Engineer: This site on a BrnT family toxin from Alphaproteobacteria mixes greasy helical side chains with charges of both signs. How does an antibody Fv cover the first while accommodating the second?

The target is MDFEWDETKRLKNIKKHALDFIDAVVLFSNPHLTGLAKTIDAEERQLATGMIEDVCVNAVFTMRGSTIRIISMRRARDAEKQRYQKIFSS

The starting Fv is VH: QVQLVQSGAEVKKPGSSVKVSCKASGYNIKFSLINWVRQAPGQGLEWMGRIFLYLGVTDYNGKFKGRVTITADKSTSTAYMELSSLRSEDTAVYYCARSRSLLSGLEYWGQGTLVTVSS VL: DIVMTQTPLSLPVTPGEPASISCRSSKSLVLSDGYTLLYWYLQKPGQSPQLLIYQVSNRFSGVPDRFSGSGSGTDFTLKISRVEAEDVGVYYCAQIDDVEATFGGGTKVEIK

A model of the two together, with the target as the first chain:
Amino acid sequence: MDFEWDETKRLKNIKKHALDFIDAVVLFSNPHLTGLAKTIDAEERQLATGMIEDVCVNAVFTMRGSTIRIISMRRARDAEKQRYQKIFSS
Amino acid sequence: QVQLVQSGAEVKKPGSSVKVSCKASGYNIKFSLINWVRQAPGQGLEWMGRIFLYLGVTDYNGKFKGRVTITADKSTSTAYMELSSLRSEDTAVYYCARSRSLLSGLEYWGQGTLVTVSS
Amino acid sequence: DIVMTQTPLSLPVTPGEPASISCRSSKSLVLSDGYTLLYWYLQKPGQSPQLLIYQVSNRFSGVPDRFSGSGSGTDFTLKISRVEAEDVGVYYCAQIDDVEATFGGGTKVEIK
């Protein structure tokens, strides 16, 4: 599973949200929900909700072949977190 | 139970290089960020840089980004910090420290490696 | 660059008494998502540093509840409600801006 991102956006996301795109590996390696977001410039964006350690995170990404391109990451909102917990509570 | 074990103390001459190793073990260790922090005698702590073991992504303190190279061997969960063009001011204890993310802080620390630079 | 200033530089204490350490940053550490990446470490004599407090006020695993962290913006405090002999050492605050960590200069806590 390969990842890519814009380095400037990675640093901006850290400053804004304290979430680093390198941790997408953790999110996608653990149980996560995916859904469609919107298409921008003929490129379909998707949403992933998953865990990075004990933090529930929402990531916006797109697929480039088998490579996951990370666009943004933020803490999941309460409703998104509750939906995740309902599905993956063990 | 994360453990970090560092290579032994070194004595170096000015102008040479040193490479310190940090072998990590424990739960979920492949997703570890290994940070390097140094402490000159009688002084405080100074962050040098880090590497994400799984992807090999590095980030450096700009003060050191010309002289420090951080690498990893993913198969052995070992990080390396190489400091070149050594000066007497580089005499310090060099620590590796593990974090899970930016949010966790430096949760676990190695025992430290004393590097002495003297002519 | 963010400067982290700790006061006092040296803090002699009597066992059983409270202690308080201040850490100030040159700019606000509060991010738009409400995170504040402010940490406290203790380095006991002859030992490696150990994490005490992460994200201002959360105790790391195994840290006694006599340790507490507080603060916001630029002004942060570590308190020890009742100092014990094992608490001696140098306390460091630290912050993360972007990916870079910056430590304060340290506060040496010692028994008087």

Analyst: Every structure and binding effect here is computed, and none is measured. H: and L: mark the antibody's heavy and light chains, each numbered sequentially, and unprefixed residues are the target's. Each mutant is built on and compared with the reference, the best design so far.

Engineer: H:Ser101 in CDR-H3 grazes Asp23. Can I order H:S101R without losing binding?

Analyst: No, binding likely drops. Arginine forms a salt bridge with Asp23 and touches Ile52, but the pose shifts and H:Leu102 leaves Ile14. Fitting the long side chain may cost more than the bridge repays.

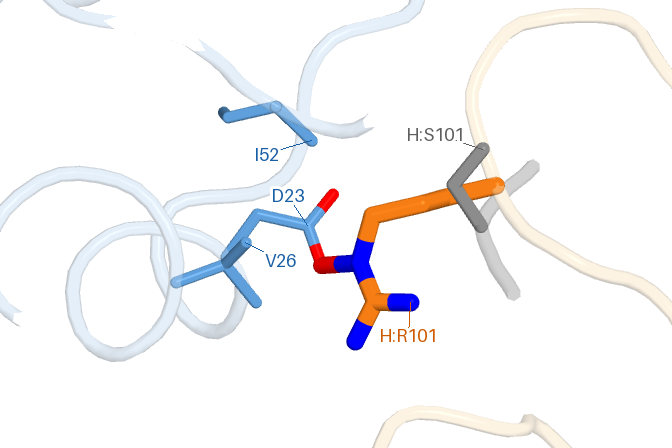
H:S101R beside Asp23, Val26 and Ile52, with the old side chain gray, the new one orange and target residues blue. The close-ups each come from a single predicted structure, whose polar contacts are dashed; some don't hold up in repeat predictions, and the text doesn't count them.

Engineer: L:Leu31 rests on Ala18, and L:Asp98 on Lys15. Is L:L31W with L:D98M a gain in affinity?

Analyst: No, predicted affinity falls. Tryptophan adds Lys15 and methionine adds Leu11, so the contacts don't explain the loss.

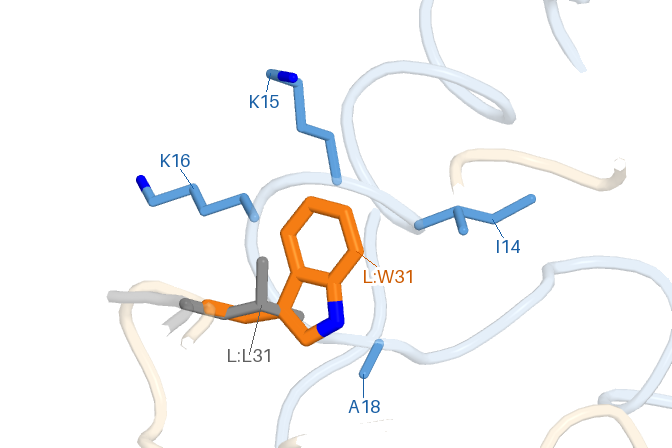
L:L31W near Ile14, Lys15, Lys16 and Ala18.

Engineer: Judge L:L31I with L:D98G, at those same contacts with Ala18 and Lys15. Does binding drop?

Analyst: No, it climbs in the prediction, making this the reference. Isoleucine only brushes Lys15 and Lys16, and glycine Ile14 and Lys15. Removing an aspartate may spare the cost of burying a charge, though the two effects aren't separated.

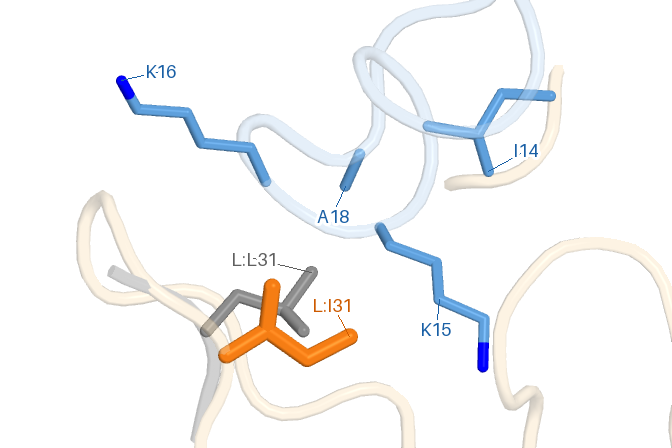
L:L31I near Ile14, Lys15, Lys16 and Ala18.

Engineer: H:Ser101 still barely reaches Asp23. Is H:S101P safe to order?

Analyst: Yes, predicted binding improves greatly, and this becomes the reference. Proline sits against Asp23 and Val26, while H:Leu102 gains a backbone hydrogen bond to Asp23 and packs against Ile52 and Glu53. Proline restricts the backbone, so it probably holds the loop in a shape that fits.

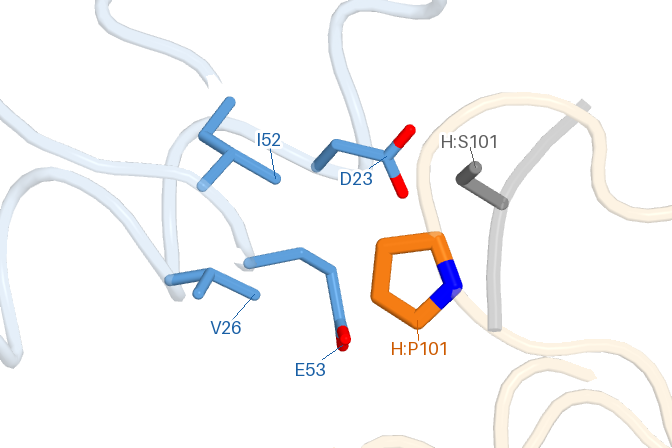
H:S101P with Asp23, Val26, Ile52 and Glu53.

Engineer: H:Tyr54 in CDR-H2 lies against Val25. Does H:Y54F raise affinity?

Analyst: No, computed affinity is about unchanged, so tyrosine stays. Phenylalanine covers Val25 too, suggesting the hydroxyl adds little.

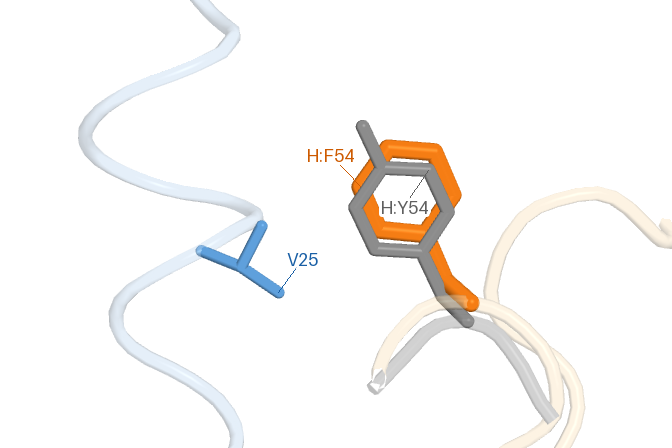
H:Y54F beside Val25.

Engineer: H:Phe31 covers Val25 and Val26, and H:Arg100 makes a salt bridge with Glu53. Does binding drop with H:F31I plus H:R100N?

Analyst: Yes, a steep drop is predicted. Isoleucine barely reaches Val26 and Glu53, asparagine finds no steady partner, and H:Pro101 loses Val26. Both the lost packing and the lost bridge could contribute.

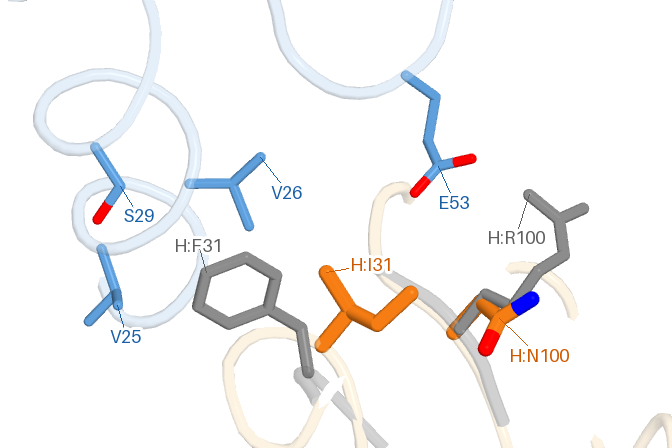
H:F31I and H:R100N with Val25, Val26, Ser29 and Glu53.

Engineer: H:Tyr54 touches Val25, while L:Ala101 has no steady target contact. Can I order H:Y54I with L:A101L?

Analyst: Yes, binding should improve, and the reference takes both. Isoleucine keeps Val25, and leucine still has no steady contact. Elsewhere, L:Asp97 gains a salt bridge with Lys15 as H:Arg50 loses one with Asp20. The contacts give no clear cause.

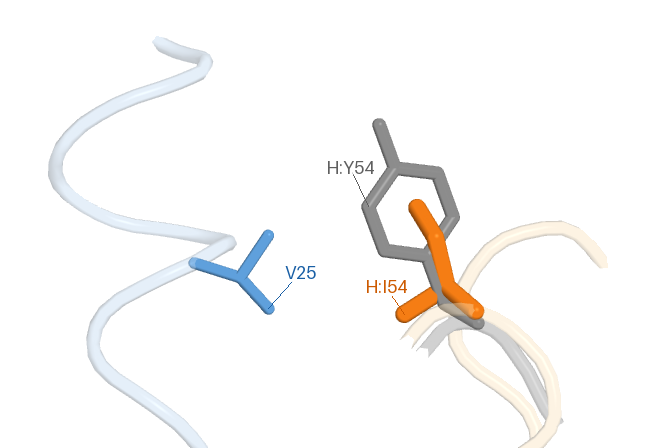
H:Y54I beside Val25.

Engineer: H:Leu102 packs against Ile52, Glu53 and Val55, and its backbone bonds to Asp23. L:Asp97 pairs with Lys15. Is H:L102F with L:D97Y an affinity gain?

Analyst: No, modelled affinity declines. Phenylalanine keeps the backbone bond and reaches the target's Leu19 and Val57, but leaves Glu53, and H:Pro101 loses Val26. Tyrosine meets Lys15 without the salt bridge. The larger ring may unsettle CDR-H3, though either mutation could be responsible.

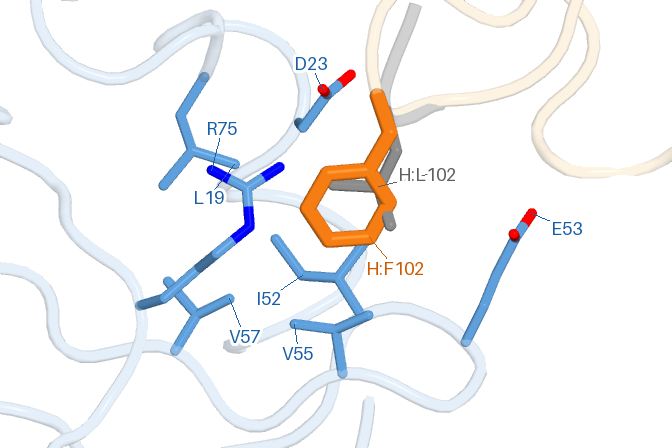
H:L102F among the target's Leu19, Asp23, Ile52, Glu53, Val55, Val57 and Arg75.

Engineer: L:Ile31 now contacts Lys15, His17 and Ala18. Judge the reversal, L:I31L. Does binding drop?

Analyst: No, it is predicted to hold steady, and isoleucine stays. Leucine keeps Lys15 and Ala18. The isomers look interchangeable, hinting that L:D98G drove their earlier joint gain.

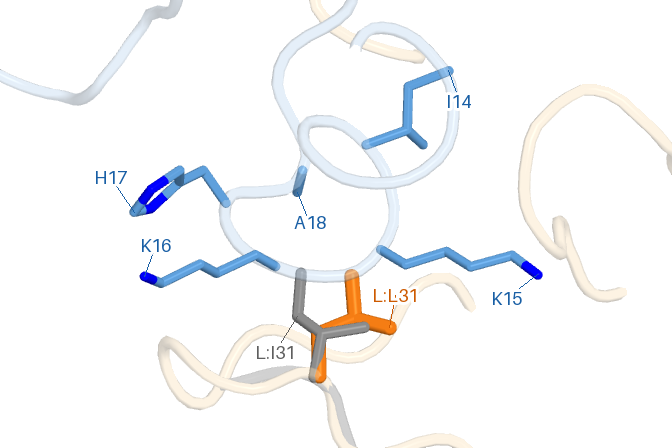
L:I31L near Ile14, Lys15, Lys16, His17 and Ala18.

Engineer: H:Phe31 sits on Val25 and Val26, and H:Asp59 pairs with Arg10 close to the acidic Glu7. Can I safely order H:F31M with H:D59N?

Analyst: No, expect weaker binding. Methionine only skims Val26 and Ser29. Asparagine removes the like-charge pairing with Glu7, but reduces the Arg10 salt bridge to a hydrogen bond. Again, ring packing and a bridge go together, so either could matter.

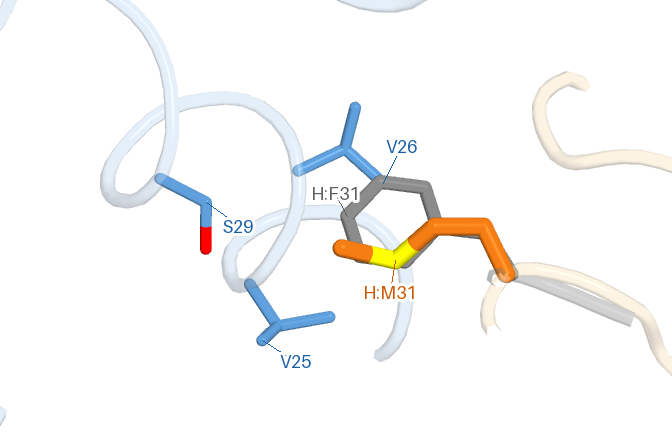
H:F31M near Val25, Val26 and Ser29.

Engineer: H:Phe52 covers Ile22 and Val25, and L:Asp97 has its bridge to Lys15. Does H:F52M with L:D97W gain affinity?

Analyst: No, predicted affinity stays about level, and neither is kept. Methionine holds both contacts, and tryptophan lies against Lys15, perhaps replacing the bridge with packing.

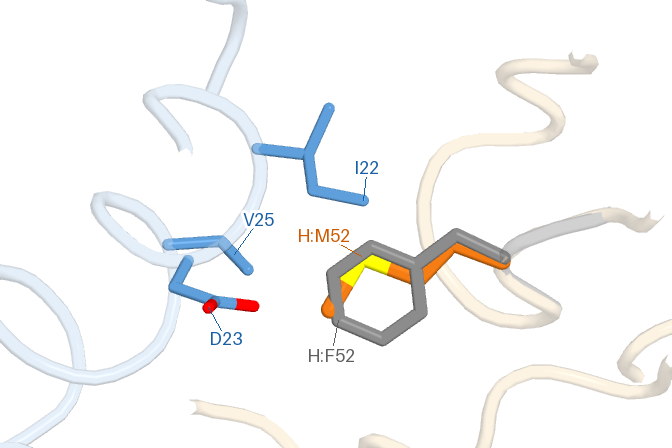
H:F52M with Ile22, Asp23 and Val25.

Engineer: Judge H:F52L alone, replacing that ring over Ile22 and Val25. Does binding fall?

Analyst: No, it holds roughly steady in the model, so the reference stands. Leucine keeps only Ile22, while H:Leu33 also picks up Ile22 and H:Arg50 regains Asp20. A nonpolar side chain seems sufficient here.

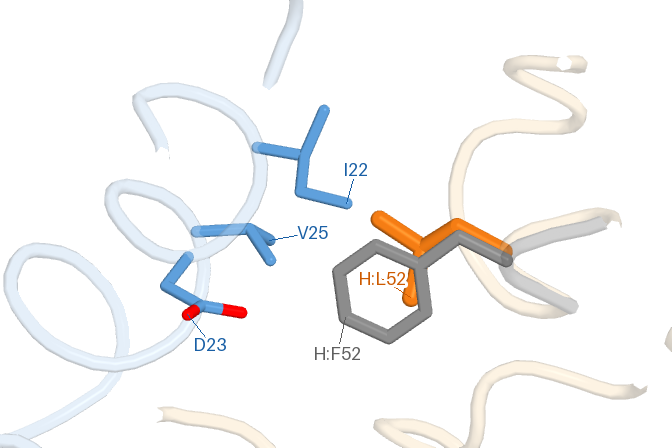
H:F52L with Ile22, Asp23 and Val25.

Engineer: H:Pro101 rests against Asp23 and Val26. Can I order H:P101R without worry?

Analyst: No, binding likely weakens. Arginine contacts Glu53 instead, and H:Leu102 loses both Ile52 and its backbone bond to Asp23. That supports the idea that proline positions its neighbor.

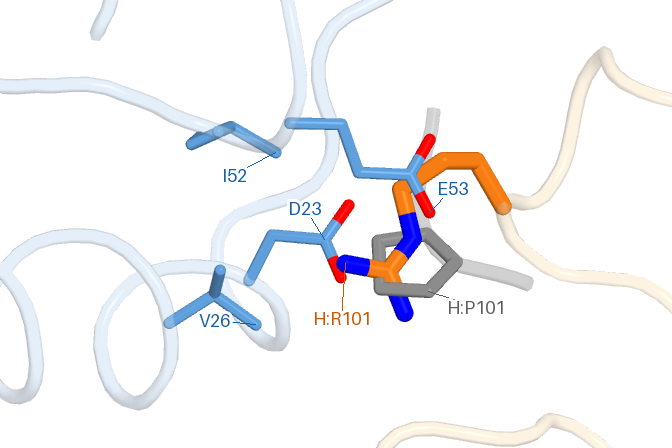
H:P101R with Asp23, Val26, Ile52 and Glu53.

Engineer: L:Asp97 pairs with Lys15, and L:Gly98 grazes Leu11, Ile14 and Lys15. Is L:D97Y with L:G98N a gain?

Analyst: No, computed affinity is much the same, and the reference stays. Tyrosine packs against and hydrogen-bonds to Lys15, while asparagine meets Leu11. Tyrosine's apparent tolerance here points toward H:L102F as the cause of the earlier loss.

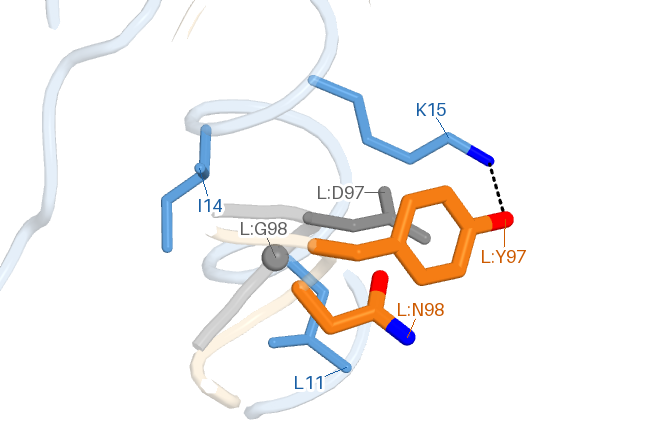
L:G98N and L:D97Y with Leu11, Ile14 and Lys15.

Engineer: L:Ile31 touches Lys15, His17 and Ala18, and L:Gly98 is still only lightly engaged. Does L:I31L with L:G98P lower binding?

Analyst: No, it should hold about steady, and neither is adopted. Leucine keeps Lys15 and Ala18, and proline packs against Leu11, Ile14 and Lys15. Glycine's flexibility therefore seems unnecessary.

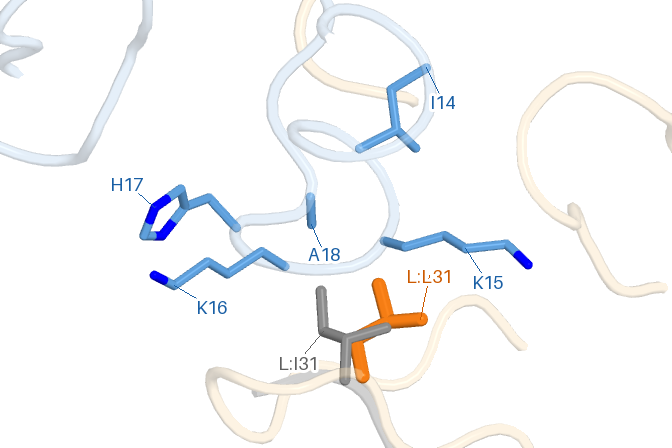
L:I31L near Ile14, Lys15, Lys16, His17 and Ala18.

Engineer: H:Arg100 pairs with Glu53. L:Tyr35 lies against Ala18 and Arg75, hydrogen-bonding to the latter. Can I order H:R100F with L:Y35K?

Analyst: No, binding is expected to drop. Phenylalanine reaches Ile22, Asp23, Val25 and Val26, but the salt bridge goes and its neighbors lose contacts on that patch. Lysine keeps the packing but trades the hydrogen bond for a positive charge beside Arg75. Either change could hurt.

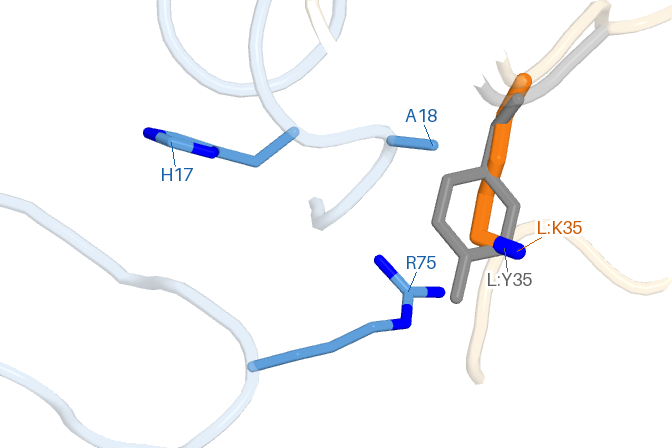
L:Y35K with His17, Ala18 and Arg75.

Engineer: Which design comes out best overall?

Analyst: The one carrying H:Y54I, H:S101P, L:L31I, L:D98G and L:A101L. It is predicted to bind far better than the start, with a confidently modelled interface.

Its sequence is VH: QVQLVQSGAEVKKPGSSVKVSCKASGYNIKFSLINWVRQAPGQGLEWMGRIFLILGVTDYNGKFKGRVTITADKSTSTAYMELSSLRSEDTAVYYCARSRPLLSGLEYWGQGTLVTVSS VL: DIVMTQTPLSLPVTPGEPASISCRSSKSLVISDGYTLLYWYLQKPGQSPQLLIYQVSNRFSGVPDRFSGSGSGTDFTLKISRVEAEDVGVYYCAQIDGVELTFGGGTKVEIK

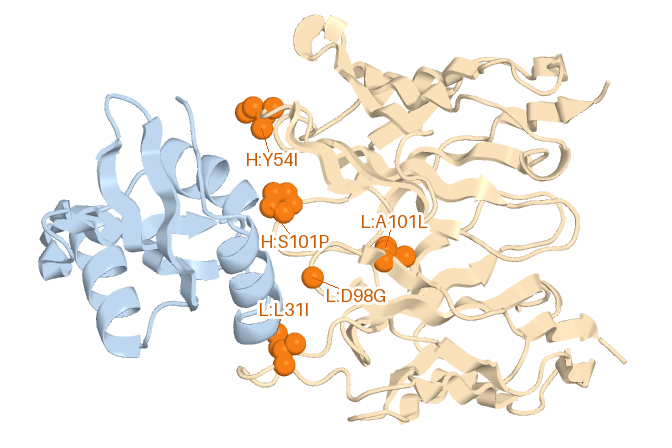
The whole final complex, with the target pale blue, the binder pale orange and side chains that differ from the start as orange spheres.

Engineer: So what does this target want from a binder?

Analyst: The predictions most clearly favor proline at H:101, against Asp23 and Val26, with H:Leu102 bonding to Asp23 through its backbone and packing against Ile52 and Val55. They favor nonpolar cover over Ile22, Val25 and Val26, from H:Phe31 and the CDR-H2 loop, though H:52 and H:54 need not be aromatic.

They also favor keeping H:Arg100 for Glu53, H:Asp59 for Arg10 and L:Tyr35 for Arg75, although these and H:Phe31 change only in paired mutants. Near Lys15, isoleucine or leucine suits L:31, a small uncharged residue suits L:98, and L:97 appears to accept aspartate or an aromatic ring.

They disfavor arginine at H:101 and, less certainly, extra bulk at H:102 or at L:31 and L:98 together, and a positive charge beside Arg75. Added contacts alone are a poor guide, especially when they disturb those that neighboring residues already make.